# Designing an antibody Fv against a blue copper domain

The target is a blue (type 1) copper domain-containing protein from Chitinophagaceae.

Target sequence: MKFSIGSLTVSSGTTVTWINDDDMAHTVTADDNSFNSGSLKKGDSYKHTFSGAGTYPYHCTFHPTMKANVVVSY

Starting Fv, with heavy (H:) and light (L:) chains each numbered sequentially: VH: QVQLVQSGAEVKKPGASVKVSCKASGYTFTDAPINWVRQAPGQGLEWMGDIYILAGYIQYDKKFQGRVTMTRDTSISTAYMELSRLRSDDTAVYYCARRSDEDEDTLSMAVWGQGTTVTVSS VL: DIQMTQSPSFLSASVGDRVTITCRASQGIGDDLAWYQQKPEKAPKRLIYAADTLQSGVPSRFSGSGSGTEFTLTISSLQPEDFATYYCQQAKIAPYTFGQGTKLEIK

Predicted complex (target, then binder):
């Protein structure tokens, strides 16, 4: 069980969209709790806009070993 | 068989701290978070926070932010909740709880500890 | 945070009655709703999760329905052991808030 992209690099101000295409529920939950999709069922989506430069690790609360990050560059 | 067994009742003075333990058996301790829920006498249930055992991720309800600390010791399959600067309105039964290993579509809690009564009085 | 409001807070009924308890969420939660039964001095027992999925071992007289913001728990024919307090809980996003409870008493 894993996110389709383990590390995604984007520029400041980019909106990232997650779509759950699995039969299982997932979340997109920042490790520092700064963003949280809540439970996403199959076909649900979640969007978050990244404004500050930095690395934003996140995980699934249903599946704690399922993790990835977003790297925001200037 | 799946169990969460909590530490015994506590009586505390205002200003003190309390640390409640929750020992898991019959499940793989690291597979699901431990939730903490309290219930004041005659009142409803109040979610306090959870801790994800393997990775150590923690969420607290903002009401308890700054007074609650949730930890675990994987070597003895035990989770802990510590509440500091106790007030009389912290008098409650404190439960630990977790979802079932079979739960795929819910973060709600199938398995509950027996509860720990904490009394805070002068 | 998502507020959960139960109705009614108090219900008096007789054995054999059909009972309906409602729960309203302040925001949409899809089907991420659980129902619990609690008897005096006991931990809560999960009856229903995902709005309408019956927990294994729970009698079929219990059923759940709803999605979004409006949910119901129905007991089709009350039994003596069903007199308890019932709570809903949203399980979509932390903090996983509970309703205030519905106390079901013998008439």
């Amino acid at each position: 069980m894993k996110f389709s992209i383990g590390s995604l690099t984007v520029s400041s101000g980019t909106t990232v969209t997650w779509i759950n295409d699995d039969d299982m529920a997932h979340t997109v939950t920042a490790d520092d709790n700064s963003f949280n999709s809540g439970s996403l069922k199959k076909g649900d989506s979640y969007k978050h806009t990244f404004s500050g430069a930095g690395t934003y690790p996140y995980h699934c609360t249903f599946h704690p070993t399922m993790k990835a990050n977003v790297v925001v560059s200037y | 068989q799946v169990q969460l067994v909590q530490s015994g009742a506590e009586v505390k003075k205002p200003g003190a701290s309390v640390k409640v333990s929750c020992k898991a058996s019959g499940y793989t301790f690291t597979d699901a978070p431990i939730n903490w829920v309290r219930q004041a006498p005659g009142q409803g249930l109040e979610w306090m926070g959870d801790i994800y055992i393997l990775a150590g991720y923690i969420q607290y309800d903002k009401k308890f932010q700054g007074r609650v600390t949730m930890t675990r010791d994987t070597s003895i399959s035990t989770a802990y909740m510590e509440l500091s600067r106790l007030r009389s309105d912290d008098t409650a039964v404190y439960y630990c709880a977790r979802r079932s290993d079979e739960d795929e579509d819910t973060l709600s809690m199938a398995v509950w500890g027996q509860g720990t009564t904490v009394t805070v009085s002068s | 945070d998502i507020q959960m409001t139960q109705s009614p807070s108090f219900l008096s009924a007789s054995v054999g009655d059909r009972v309906t308890i409602t729960c309203r969420a302040s925001q949409g939660i899809g089907d991420d709703l659980a129902w619990y039964q609690q008897k005096p001095e006991k931990a809560p027992k999960r009856l229903i999760y995902a709005a309408d999925t019956l927990q294994s071992g729970v009698p079929s007289r219990f059923s759940g329905s709803g999605s979004g913001t409006e949910f119901t728990l129905t007991i089709s024919s009350l039994q003596p052991e069903d007199f308890a307090t019932y709570y809903c809980q949203q399980a979509k996003i932390a903090p996983y808030t509970f309703g205030q409870g519905t106390k079901l008493e013998i008439k």

All structures and binding effects described here are computed predictions rather than measurements.

1. What happens when the starting design, our first baseline, takes the swaps H:D31G, H:Y57M, H:L107D and L:K92L? H:D31 grazes target P64, H:Y57 rests against target D31 and H59, H:L107 covers target T61 and F62, and L:K92 hydrogen-bonds to the backbone of target S39. Result: The design is far less likely to bind, by the model, and has no reliable placement. Losing an aromatic ring and putting a charge beside target F62 could both hurt, but their effects cannot be separated.

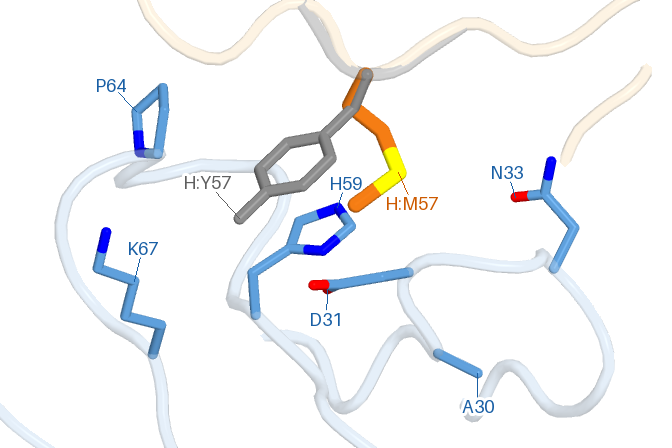
H:Y57M overlaid on the baseline pose near target D31 and H59, with the old side chain gray, the new one orange and target residues blue. Here and below, any dashes link polar atoms that lie close in one sampled model; the text follows the consensus of the predictions, so the two can differ.

2. Can two nonpolar residues be exchanged for others, as in H:L107M and L:I93A? The leucine lies against target T61 and F62, the isoleucine against target N36 and G38. Result: This design ranks far lower, and its pose is uncertain. Side-chain shape probably matters at one or both sites.

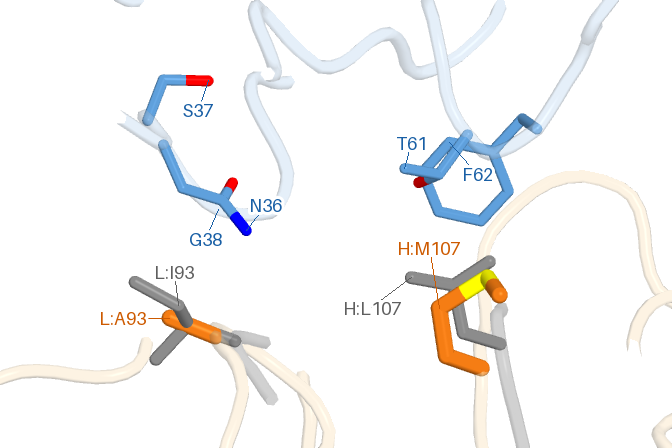
H:L107M and L:I93A with target N36, G38, T61 and F62.

3. What do H:P33A and H:S108A do, given that neither original residue keeps a contact with the target? Result: The pair is predicted to strengthen binding and enters the baseline. Neither alanine makes a steady contact either, so the benefit may come indirectly, through loop shape.

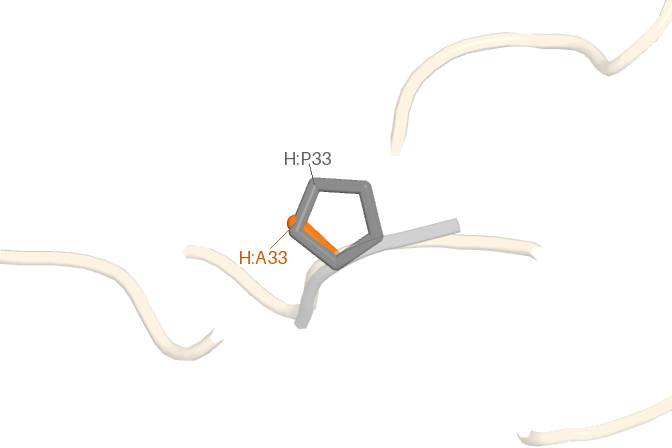
H:P33A, with no target residue near enough to draw.

4. How does the third heavy-chain loop respond to H:E104L and H:L107P? H:E104 shares a backbone-to-backbone hydrogen bond with target A25, and H:L107 leans on target F62. Result: The modelled interface deteriorates, so the baseline stays. H:L104 meets target M24 and bonds through its backbone to target H63, while H:P107 still touches target F62. Proline may constrain the loop awkwardly, though either swap could be responsible.

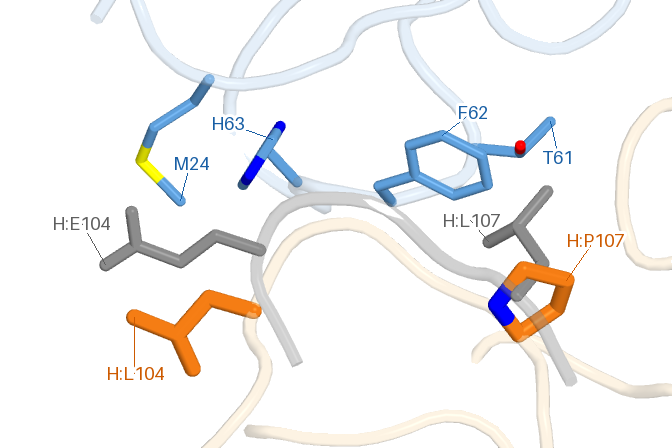
H:E104L and H:L107P with target M24, F62 and H63.

5. What comes of combining H:A32L, H:I53P, H:A55M and L:G30S? None of the old residues touches the target consistently. Result: The design is predicted to bind better, and all four swaps carry forward. H:M55 now lies against target K67, and L:S30 brushes target K41. Methionine plausibly reaches the lysine's hydrocarbon stem where alanine could not, but no single swap can take the credit.

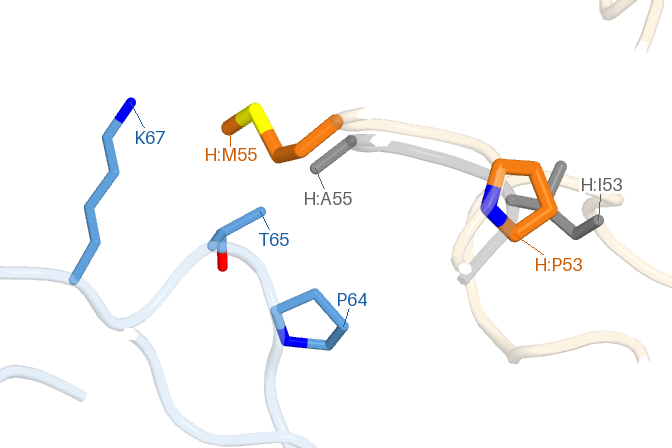
H:A55M and H:I53P with target P64, T65 and K67.

6. What about H:E104W with H:T106N? In this baseline the glutamate sits against target M24, and the threonine skims target F62. Result: The design ranks lower and is set aside. Both new residues keep those partners, while H:D105 trades its backbone bond to target K41 for contact with target A25. These contacts do not clearly explain the decline.

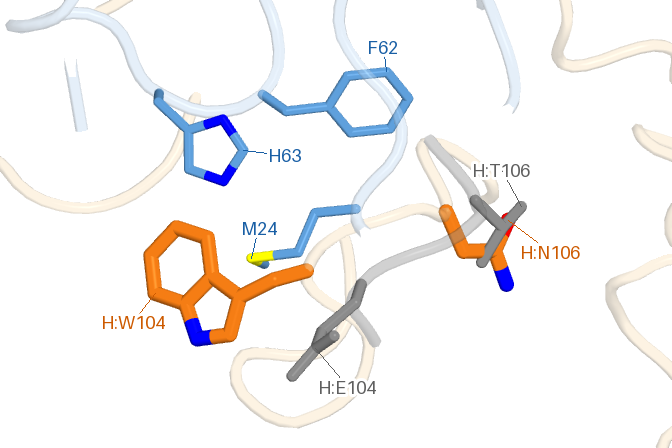
H:E104W and H:T106N with target M24, F62 and H63.

7. L:D32 forms a salt bridge with target K41, so what follows when L:D32E lengthens it by one carbon? Result: The swap is predicted to weaken binding. Glutamate keeps the bridge and adds packing and a hydrogen bond with target S39. Despite those additions, the shorter, less flexible aspartate seems to fit better.

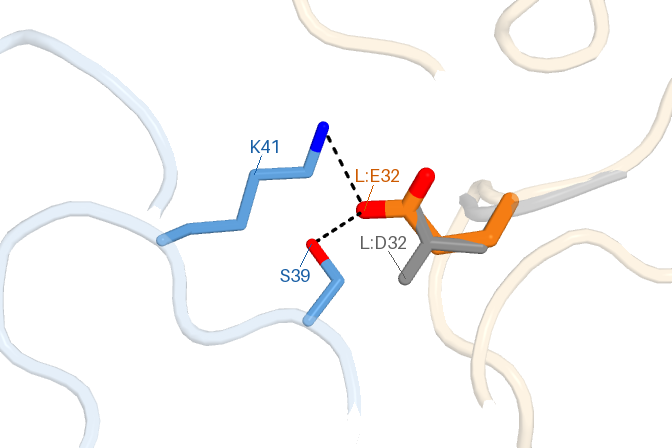
L:D32E with target S39 and K41.

8. How do H:D31M, H:Y57Q, L:K92P and L:I93T fare together? H:D31 has no steady partner, H:Y57 touches target D31, H59 and P64, L:K92 bonds to the backbone of target S39, and L:I93 covers target N36 and G38. Result: Predicted binding is far worse, and no dependable pose emerges. Proline lacks a backbone NH and may disrupt the pairing with target S39, while glutamine and threonine offer less packing surface than the residues they replace. Any of these could contribute.

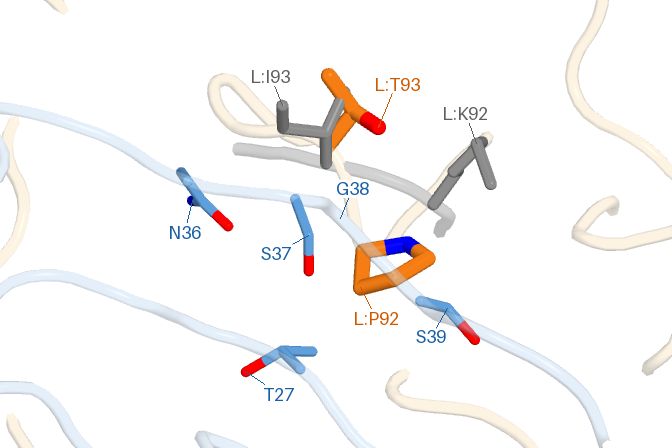
L:K92P and L:I93T overlaid on the baseline pose near target N36, G38 and S39.

9. What is the effect of H:L107I with L:I93N? The leucine contacts target F62, and the isoleucine contacts target N36 and G38. Result: The modelled interface deteriorates sharply. H:I107 still meets target F62, and L:N93 touches target G38 and hydrogen-bonds to target N36, but H:M55 loses target K67. A polar bond may be a poor substitute for isoleucine's fit, although the altered branching at H:107 could also matter.

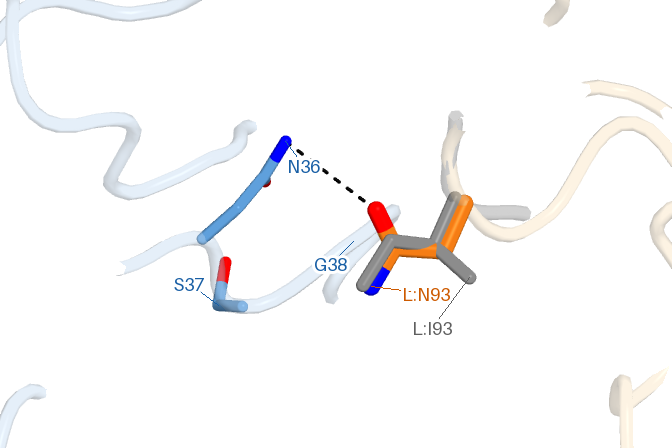
L:I93N with target N36, S37 and G38.

10. L:Y96 only grazes target T61, so what does L:Y96R change? Result: By the model, this design is less likely to bind. Arginine finds no lasting target contact. The tyrosine may help support the neighboring loops, or a positive charge may be unwelcome here.

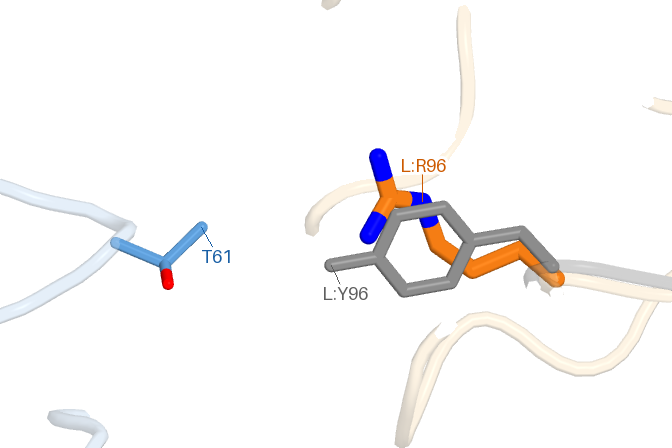
L:Y96R with target T61.

11. How does the interface take the larger side chains of H:I58Y, H:D105M, H:T106W and H:L107F? The backbones of H:I58 and H:D105 bond to target N33 and K41 respectively, while H:T106 skims target F62 and H:L107 rests on it. Result: The design ranks far lower. H:Y58 keeps its bond and H:W106 settles against target F62, but H:M105 and H:F107 have no steady contacts. H:R99 also loses its bond to the backbone of target F62, and H:M55 leaves target K67. The added bulk may displace the loop.

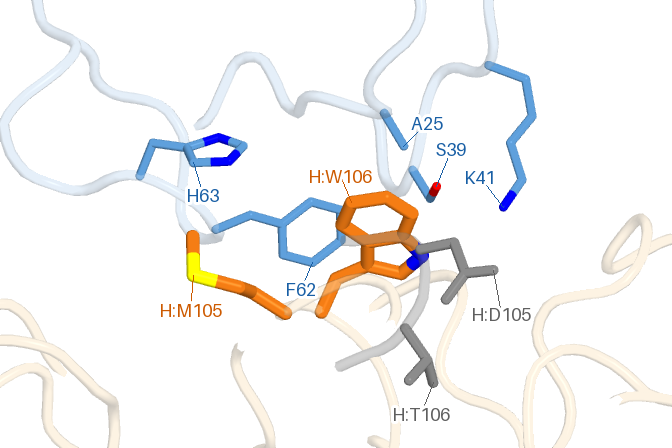
H:D105M and H:T106W near target A25, K41 and F62, with the old binder overlaid on the new pose.

12. H:Y52 lies against target T61 and P64, so what happens when H:Y52S removes its ring? Result: The modelled interface improves, and this becomes the baseline. Serine only brushes target P64, and H:Y57 loses that contact, but H:L54 picks it up. H:L107 regains target T61, and H:D105 exchanges its bond to target K41 for one to the backbone of target A25. The smaller residue seems to let its neighbors settle more favorably.

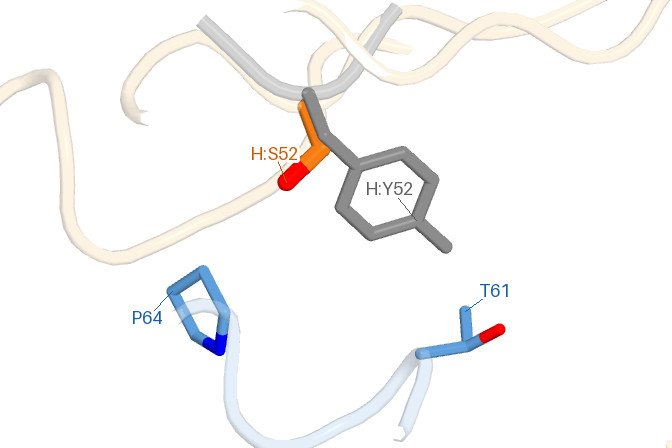
H:Y52S with target T61 and P64.

13. H:M55 rests against target K67, so how does H:M55Y compare? Result: Predicted binding is about the same, and the baseline keeps methionine. Tyrosine touches both target K67 and P64, suggesting that either side chain has enough reach for this site.

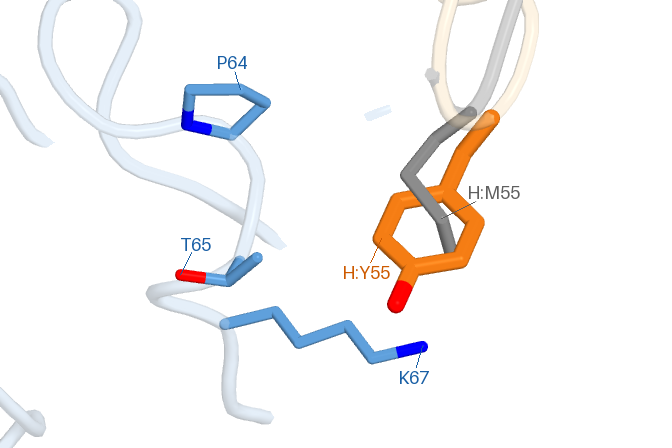
H:M55Y with target P64, T65 and K67.

14. What follows from H:D103M, L:I93L, L:A94D and L:Y96Q? L:I93 covers target N36 and G38, while H:D103, L:A94 and L:Y96 lightly touch target M24, N36 and T61 respectively. Result: The design is predicted to bind far worse and cannot be placed with confidence. Three swaps fall in one light-chain loop and may spoil its fit around target N36, though none is tested alone.

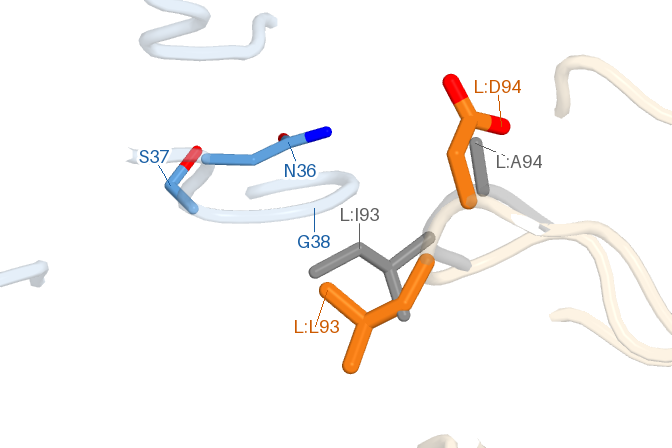
L:I93L and L:A94D overlaid on the baseline pose near target N36, S37 and G38.

15. H:Y57 sits against target D31 and H59, so what does shrinking it with H:Y57T do? Result: This single swap is predicted to weaken binding greatly. Threonine touches the same two residues, and H:S52 and H:L54 even gain contacts, so the partners alone do not explain the drop. The broad aromatic face probably covers this patch in a way a small side chain cannot.

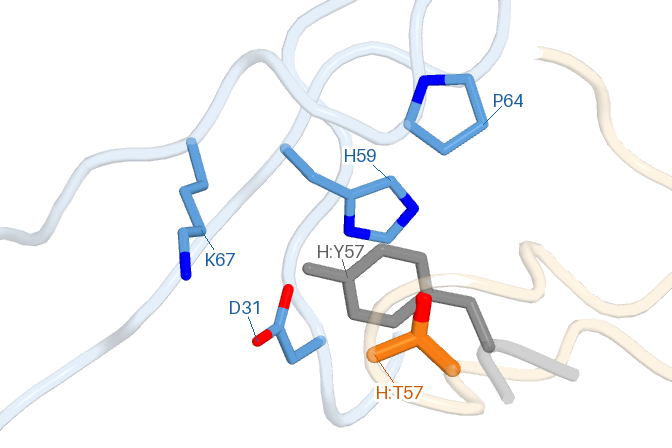
H:Y57T with target D31, H59, P64 and K67.

16. What if one acid is added and another removed, through H:M55D and H:D105V? H:M55 touches target K67, while H:D105 lies against target M24 and A25 and bonds to the latter's backbone. Result: The design ranks lower, leaving the baseline unchanged. H:D55 forms a salt bridge with target K67, and new hydrogen bonds appear elsewhere, but H:V105 makes only glancing contacts. The loss at H:105 may outweigh the bridge, or aspartate may suit H:55 less well than methionine.

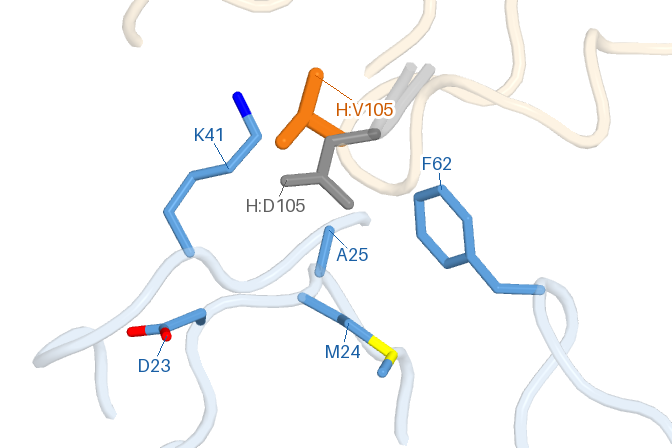
H:D105V with target D23, M24, A25, K41 and F62.

The best overall is design 12, which ranks far higher than the start and has a confidently predicted interface. It carries H:A32L, H:P33A, H:Y52S, H:I53P, H:A55M, H:S108A and L:G30S.

Final sequences: VH: QVQLVQSGAEVKKPGASVKVSCKASGYTFTDLAINWVRQAPGQGLEWMGDISPLMGYIQYDKKFQGRVTMTRDTSISTAYMELSRLRSDDTAVYYCARRSDEDEDTLAMAVWGQGTTVTVSS VL: DIQMTQSPSFLSASVGDRVTITCRASQGISDDLAWYQQKPEKAPKRLIYAADTLQSGVPSRFSGSGSGTEFTLTISSLQPEDFATYYCQQAKIAPYTFGQGTKLEIK

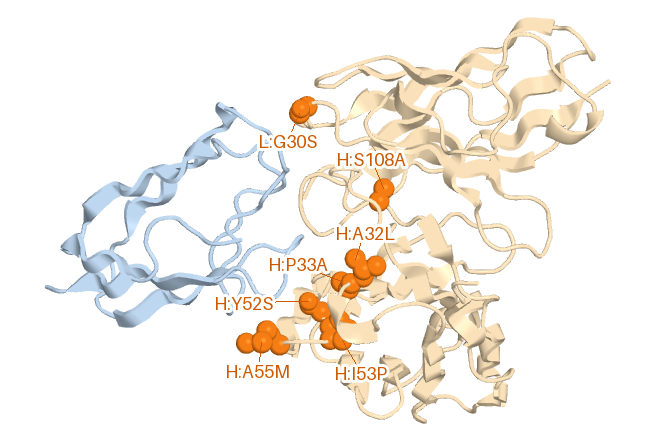
The final complex, with the target pale blue, the binder pale orange and side chains that differ from the start as orange spheres.

What does this target want from a binder? From single swaps, the predictions favor tyrosine at H:57 against target D31 and H59, a small serine at H:52 near target P64, and tyrosine over arginine at L:96. They also favor the short aspartate at L:32, which joins L:D31 in salt bridges to target K41.

From grouped swaps, and so less certainly, they favor nonpolar side chains of a particular shape: isoleucine at L:93 on target N36 and G38, and leucine at H:107 on target T61 and F62. Every design replacing either ranks lower. At H:55, methionine and tyrosine serve about equally against target K67.

The favored interface also packs H:L54 against target P64 and is held by hydrogen bonds. H:R99, H:D105 and L:K92 bond to the target backbone at F62, A25 and S39 respectively, the H:I58 backbone to target N33, and H:Q59 to target N36. The predictions argue against crowding H:104 to H:107 with bulky residues, reworking L:92 to L:96, or accepting a swap merely because it adds a hydrogen bond or salt bridge.